# Fitting an antibody to ThiS

The surface this antibody covers is a stretch of β-sheet and its adjoining loops, where hydrophobic side chains lie beside polar and acidic ones. It belongs to the bacterial sulfur carrier protein ThiS. All structures and binding effects here come from computational prediction rather than laboratory tests.

Target: MRIELNDEAMQCVEGVSAAQLLAQLKLDRPGTALAVNQTILPRSQWPDYTLQEGDSLLLFQVIAGG

Starting antibody Fv: VH: QVQLVQSGAEVKKPGASVKVSCKASGYDISEQAMNWMRQAPGQGLEWMGWIFGALGRTKYADKFQGRVTFTLDTSISTAYMELSRLRSDDTAVYYCARPLPGGTMFGYWGQGTLVTVSS VL: DVVMTQSPLSLPVTLGQPASISCRSSQSPLLSSSNRNFHWYLQKPGQSPQLLIYKASIRASGVPDRFSGSGSGTDFTLKISRVEAEDVGVYYCMQAVSSRTTFGQGTKLEIK

Predicted structure:
Amino acid sequence: MRIELNDEAMQCVEGVSAAQLLAQLKLDRPGTALAVNQTILPRSQWPDYTLQEGDSLLLFQVIAGG
Amino acid sequence: QVQLVQSGAEVKKPGASVKVSCKASGYDISEQAMNWMRQAPGQGLEWMGWIFGALGRTKYADKFQGRVTFTLDTSISTAYMELSRLRSDDTAVYYCARPLPGGTMFGYWGQGTLVTVSS
Amino acid sequence: DVVMTQSPLSLPVTLGQPASISCRSSQSPLLSSSNRNFHWYLQKPGQSPQLLIYKASIRASGVPDRFSGSGSGTDFTLKISRVEAEDVGVYYCMQAVSSRTTFGQGTKLEIK
């Protein structure tokens, strides 16, 4: 199925969760935030969100330091 | 009770800049993208772009690239749109709008800010 | 650069009669059952736009059931079964594929 990640089209396996995809791409580092279709998806919900055809994902770093 | 309240009307001369504010209440402004539209008198709606996140991830419509800047101040729950090098055809009502969660439909709109550009 | 084309641009109707507005997109905004990125807005005189129909066919909260939306591929229709005075305003279709938004030109509905 086709999705977008940071404005780049990509293919992924149907039925994959947000958590699974980001782990496979090694993009699930602490302090990383995810938006799906212009809405924040909290990290606790990543394992339970199944990606859908045409989803637009924005991945960005929220916190610098600590 | 999500609410978007915009700054008041502005009158500007050609070549100036304008900065319109959009104050959000009833939700965390960092949770959804803030979109900006404008509408010239008697004309249709035109999308200008969006800003998302405290670090200001943005997308601008091609027509406005290089002239518009979106910023976000999460400490006061306020988004800003600044348009520079104003021309008379920038006279319009400017709107902020937020999508419904998980979607692309704009469910919440500010009241609009009239910007008049005249010499 | 998805182009949205509305028809008609001016729609005078008699109170109590049906009305129909068409919108065609240059590319389909229907990506999946979940990602149906086509919506309708109503802007009443002197007001901000308000969401009317989303995902082509779902009425927004508070929208009367006399409004319905339909469409497939690139062709979409908004119908009002019985026009009331409060329905006066400009209707806009919108697409939002790839996080970029395009509006139709608007259809001005007036009571004749």

Antibody residues are marked heavy or light and numbered sequentially along each chain; unmarked residues belong to ThiS. Each mutant is built on and compared with the reference, the best design so far. Replacements carry forward only where stated.

## CDR-H2 and the light-chain loops

Does the mutant with heavy L55K, light S98K and light S99R retain less affinity than the starting design?

Result: Yes, it is predicted to retain far less. Light S98 and light S99 hydrogen-bond to E4 and S56 respectively, while heavy L55 grazes Q61 and V62. The mutant cannot be placed reliably. Long, charged side chains may not fit where the serines sit, but no replacement is tested alone.

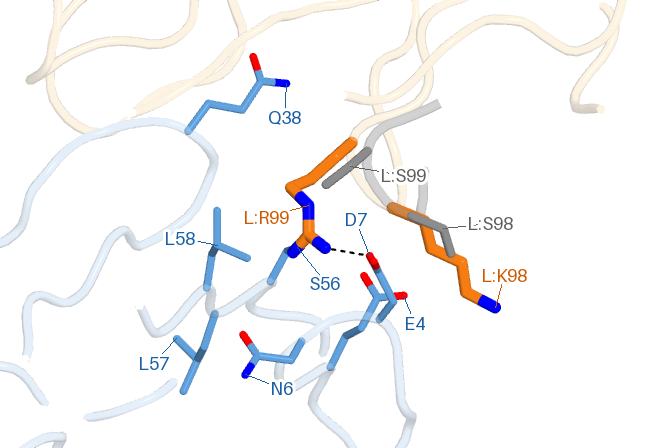
Light S98K and light S99R near ThiS E4, D7 and S56, with old side chains gray, new ones orange and target residues blue. Dashes in these pictures mark polar contacts in a single prediction; the discussion ignores those that don't recur across predictions.

Does heavy F52W improve affinity?

Result: No, predicted affinity drops sharply. Heavy F52, in CDR-H2, rests against A35, Q38, T39, I40 and F60. Tryptophan yields no trustworthy complex, suggesting that its larger ring system overfills this space.

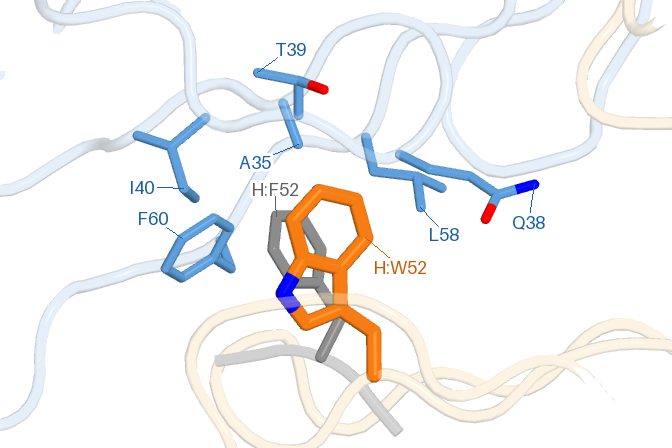
Heavy F52W among ThiS A35, Q38, I40 and F60.

With heavy W50T, is binding tightened or loosened?

Result: Loosened, by the look of the model. Heavy W50 lies against L58, whereas threonine only brushes Q38. The antibody shifts, and despite new contacts elsewhere, heavy F52 loses A35, T39 and I40. The large ring probably both covers L58 and positions its neighbour.

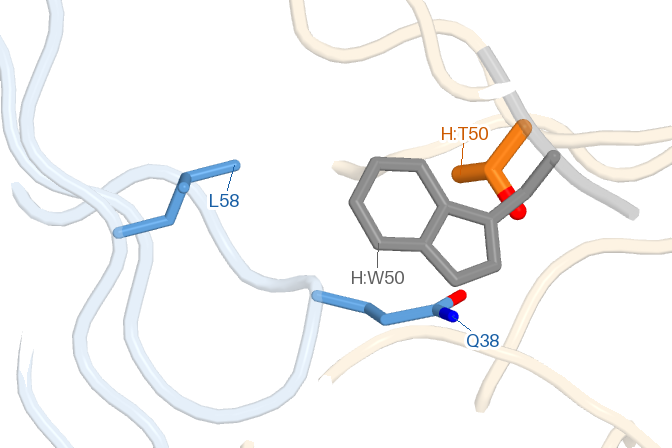
Heavy W50T beside ThiS Q38 and L58.

Would heavy R57W with light L31T strengthen the grip?

Result: No, the modelled grip weakens. Heavy W57 meets F60 but gives up arginine's hydrogen bond to N6 and salt bridge with D7. Light T31 leaves G54, and its CDR-L1 neighbours lose hydrogen bonds to Q52 and E53. Either replacement could be responsible.

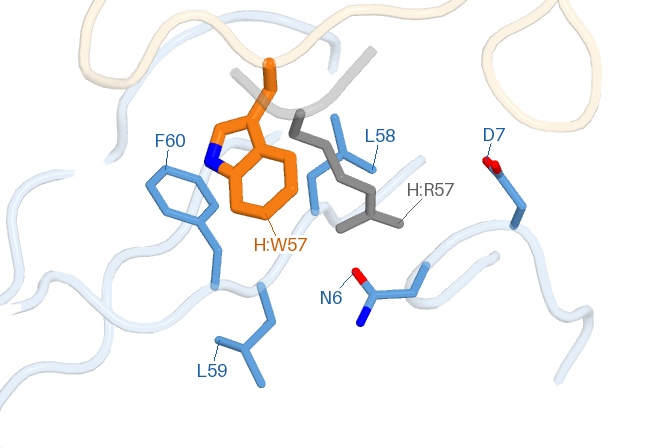
Heavy R57W near ThiS N6, D7 and F60.

## Around the target's Q38 loop

Does heavy N35D make the antibody bind better?

Result: No, it is predicted to bind far worse. Heavy N35, in CDR-H1, hydrogen-bonds to Q38; with aspartate, no dependable arrangement emerges. Aspartate is similar in size but charged and unable to donate a side-chain hydrogen bond, so the neutral amide appears important.

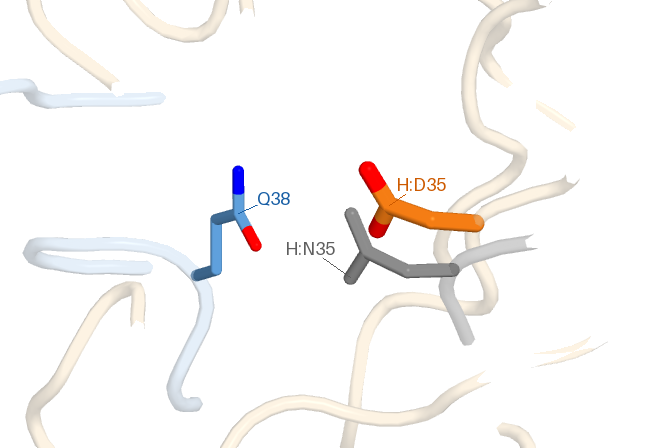
Heavy N35D next to ThiS Q38.

Does the mutant with heavy E31Q and heavy W50S retain less affinity than the reference?

Result: Yes, its computed affinity is lower. Heavy Q31 keeps the backbone hydrogen bond with I40 and adds packing there, but heavy S50 has no lasting contact. Losing the tryptophan is the likelier cause, since heavy W50T also does worse.

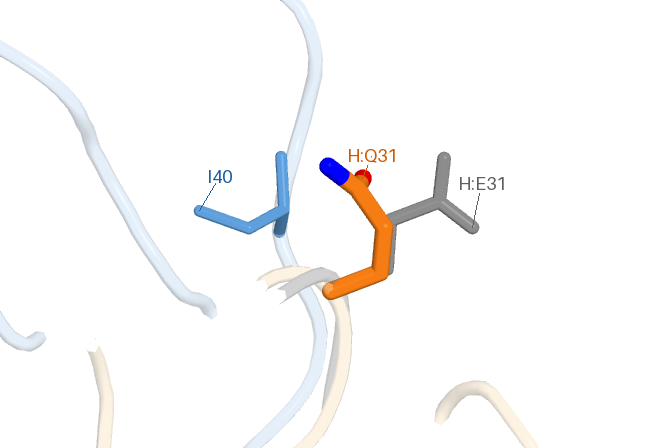
Heavy E31Q alongside ThiS I40.

Do light S34F and light S99G improve affinity?

Result: No, predicted affinity drops. Light S34 hydrogen-bonds to Q52 and light S99 to S56. Phenylalanine finds no stable partner, and glycine only skims Q38 and S56. The missing hydroxyls may contribute, and a new salt bridge from light R36 to D55 apparently fails to compensate.

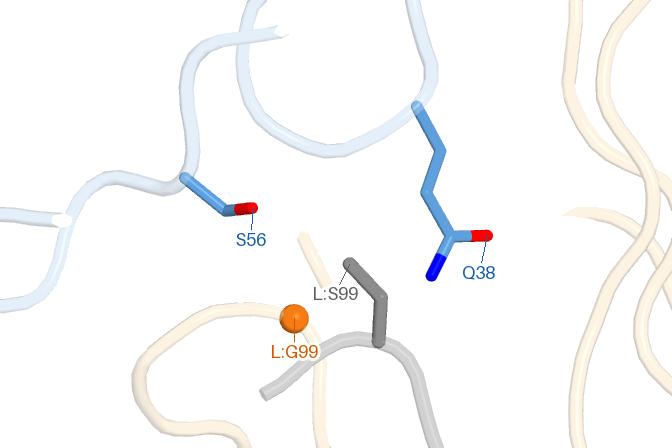
Light S99G near ThiS Q38 and S56.

With heavy F52L and light S99T, is binding tightened or loosened?

Result: Tightened, according to the prediction, and this mutant becomes the reference. Heavy L52 keeps only Q38 and I40 from phenylalanine's partners. Light T99 trades the S56 hydrogen bond for packing against Q38. Leucine may sit more easily in a space that seems too tight for tryptophan, or threonine's added methyl may help; the pair shares the credit.

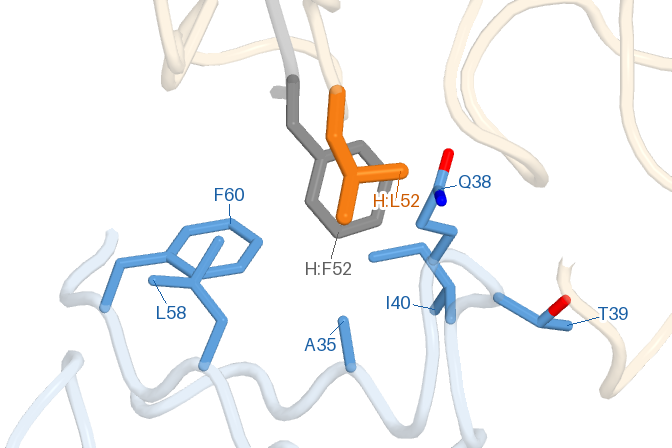
Heavy F52L among ThiS A35, Q38, I40 and F60.

Would heavy G102Y strengthen the grip?

Result: Yes, modelled binding strengthens, and the replacement is kept. Heavy G102, in CDR-H3, offers only a backbone hydrogen bond to T39. Tyrosine preserves it, adds a backbone bond to N37, and settles against V36, T39, L41 and Y49. Its ring plausibly covers hydrophobic surface that glycine leaves bare. The antibody also shifts, drawing light L31 off G54 and light S32 off E53.

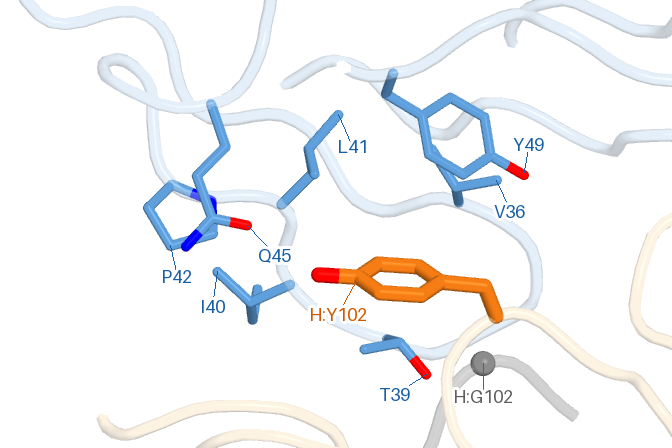
Heavy G102Y with ThiS V36, T39, L41 and Y49.

Do heavy N35L, heavy R57W and heavy P99R make the antibody bind better?

Result: No, it is expected to bind far worse. In the reference, heavy N35 hydrogen-bonds to Q38, heavy P99 grazes it, and heavy R57 leans on F60. The mutant's placement is too uncertain to read. Leucine cannot replace the amide's bond and arginine may crowd Q38, though their effects cannot be separated.

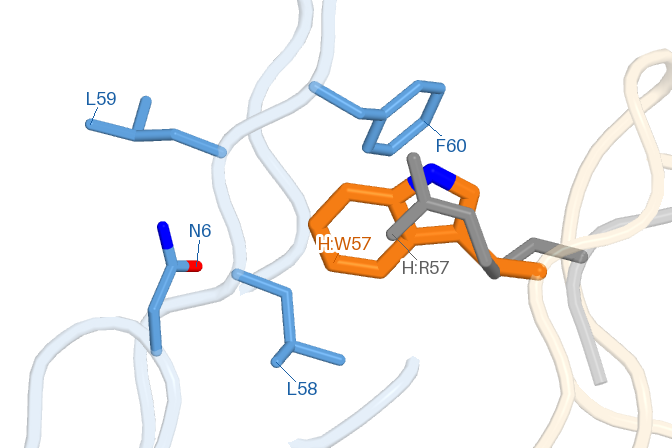
Heavy R57W near ThiS L58 and F60.

## The rim and its links to the centre

Does the mutant with light L31K, light S32V and light S33I retain less affinity than the reference?

Result: No, it is predicted to hold more, and all three replacements carry forward. This part of CDR-L1 hardly engages ThiS beforehand. Now light K31 hydrogen-bonds to the backbone of D7, while light V32 nestles against R2, I3, E4 and A9, its backbone bonding to E4. Valine favors extended conformations, which may suit this strand. Light I33 makes no persistent contact, and no replacement's share is isolated.

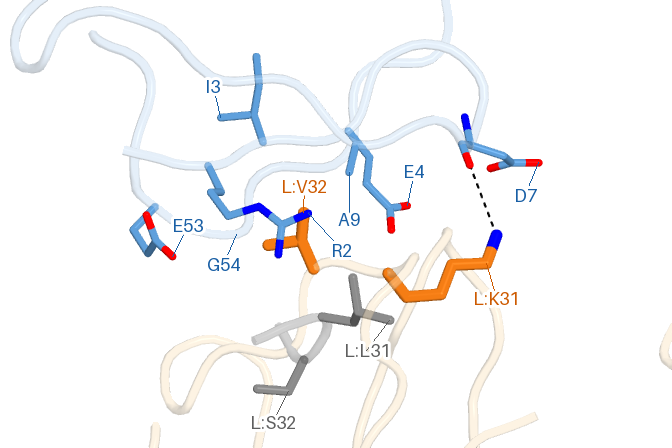
Light L31K and light S32V near ThiS R2, I3, E4, D7 and A9, with the old antibody laid onto the new pose.

Does heavy L55Y improve affinity?

Result: No, computed affinity is about steady, so leucine stays. Heavy L55 touches V62, and tyrosine extends to I40 and F60 as well. The contacts do not explain why this wider reach brings no gain.

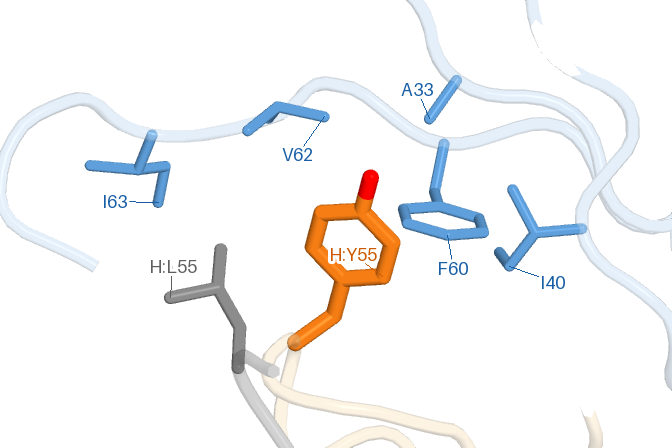
Heavy L55Y beside ThiS I40, F60 and V62.

With heavy G103Q and light R36E, is binding tightened or loosened?

Result: Seemingly neither, in the model, and the reference stands. Heavy Q103, like glycine, only brushes N37. Light E36 loses arginine's packing against Q52 and E53 and its bond to the E53 backbone. Those rim contacts may contribute little, unless the other replacement offsets their loss.

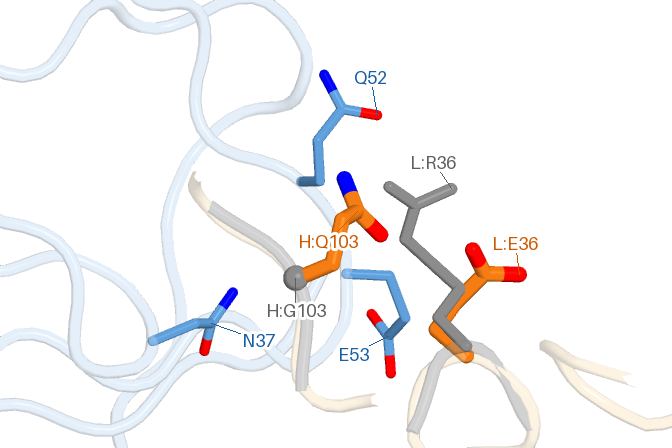
Heavy G103Q and light R36E near ThiS N37, Q52 and E53.

Would light S34Y, light R36K and light T99I strengthen the grip?

Result: No, the predicted grip weakens greatly. Light Y34 engages E53 and G54, which serine scarcely reaches, and light K36 gains a salt bridge with D55. However, light I99 keeps threonine's packing without its backbone bond to Q38, light K31 loses its bond to D7, and light V32 leaves R2 and I3. Gains on one side of CDR-L1 may cost more valuable contacts on the other.

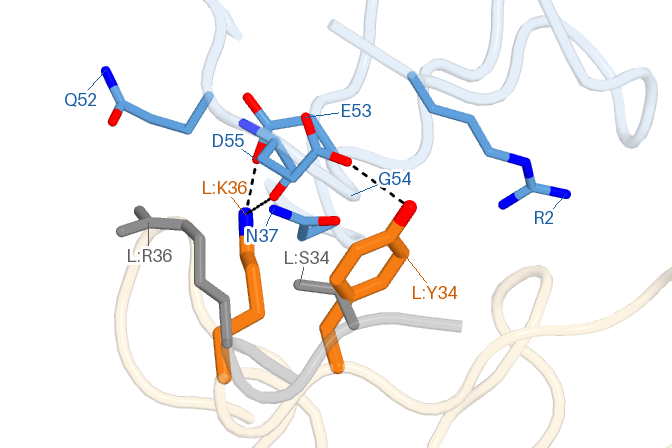
Light S34Y and light R36K near ThiS E53, G54 and D55.

Do heavy N35S and light N37S make the antibody bind better?

Result: No, it is predicted to bind worse. Heavy S35 loses the hydrogen bond to Q38, although heavy W50 picks one up, and light S37 loses the bond to the G54 backbone. Serine is polar but probably too short to stand in for asparagine; either loss could matter.

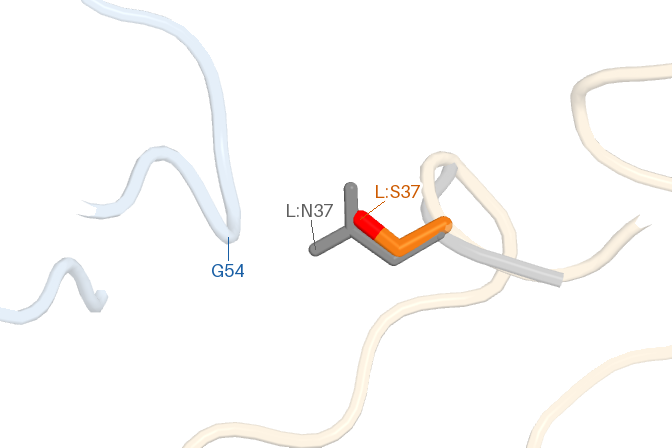
Light N37S next to ThiS G54.

Does the mutant with heavy Q32H and light T99S retain less affinity than the reference?

Result: No, predicted affinity is about the same, and neither replacement is kept. Heavy H32 stays against T39 and adds a hydrogen bond to it. Light S99 gives up Q38 and L58 for a bond to D7. These changes may cancel, or each may matter little.

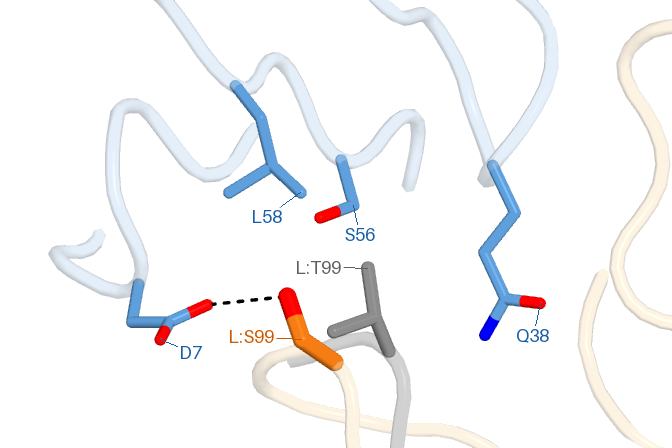
Light T99S among ThiS D7, Q38 and L58.

## What ThiS wants from a binder

The best design combines heavy F52L and heavy G102Y with light L31K, light S32V, light S33I and light S99T. It is predicted to bind far better than the start, through a confidently modelled interface.

Final design: VH: QVQLVQSGAEVKKPGASVKVSCKASGYDISEQAMNWMRQAPGQGLEWMGWILGALGRTKYADKFQGRVTFTLDTSISTAYMELSRLRSDDTAVYYCARPLPYGTMFGYWGQGTLVTVSS VL: DVVMTQSPLSLPVTLGQPASISCRSSQSPLKVISNRNFHWYLQKPGQSPQLLIYKASIRASGVPDRFSGSGSGTDFTLKISRVEAEDVGVYYCMQAVSTRTTFGQGTKLEIK

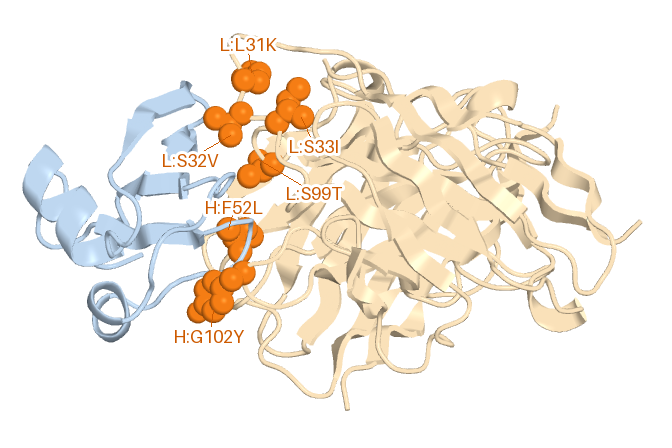
The whole final complex, with ThiS pale blue, the antibody pale orange and side chains that differ from the start as orange spheres.

The predictions favor an interface centred on the target's Q38 loop. Heavy E31 and heavy A33 pair with its backbone, and heavy N35 supplies a neutral amide for Q38. Large aromatics suit heavy position 50, over L58, and heavy position 102, against L41 and Y49. Heavy position 52 appears to suit a moderate hydrophobic side chain such as leucine.

On the light chain, where the evidence comes from combined replacements, the predictions favor lysine at 31 and valine at 32 against the target's N-terminal region, with small hydroxyl-bearing residues at 98 and 99.

They disfavor tryptophan at heavy 52, small residues at heavy 50, giving up asparagine at heavy 35, and possibly long cationic residues at light 98 and 99. Extra contacts at the rim do not by themselves improve predicted binding.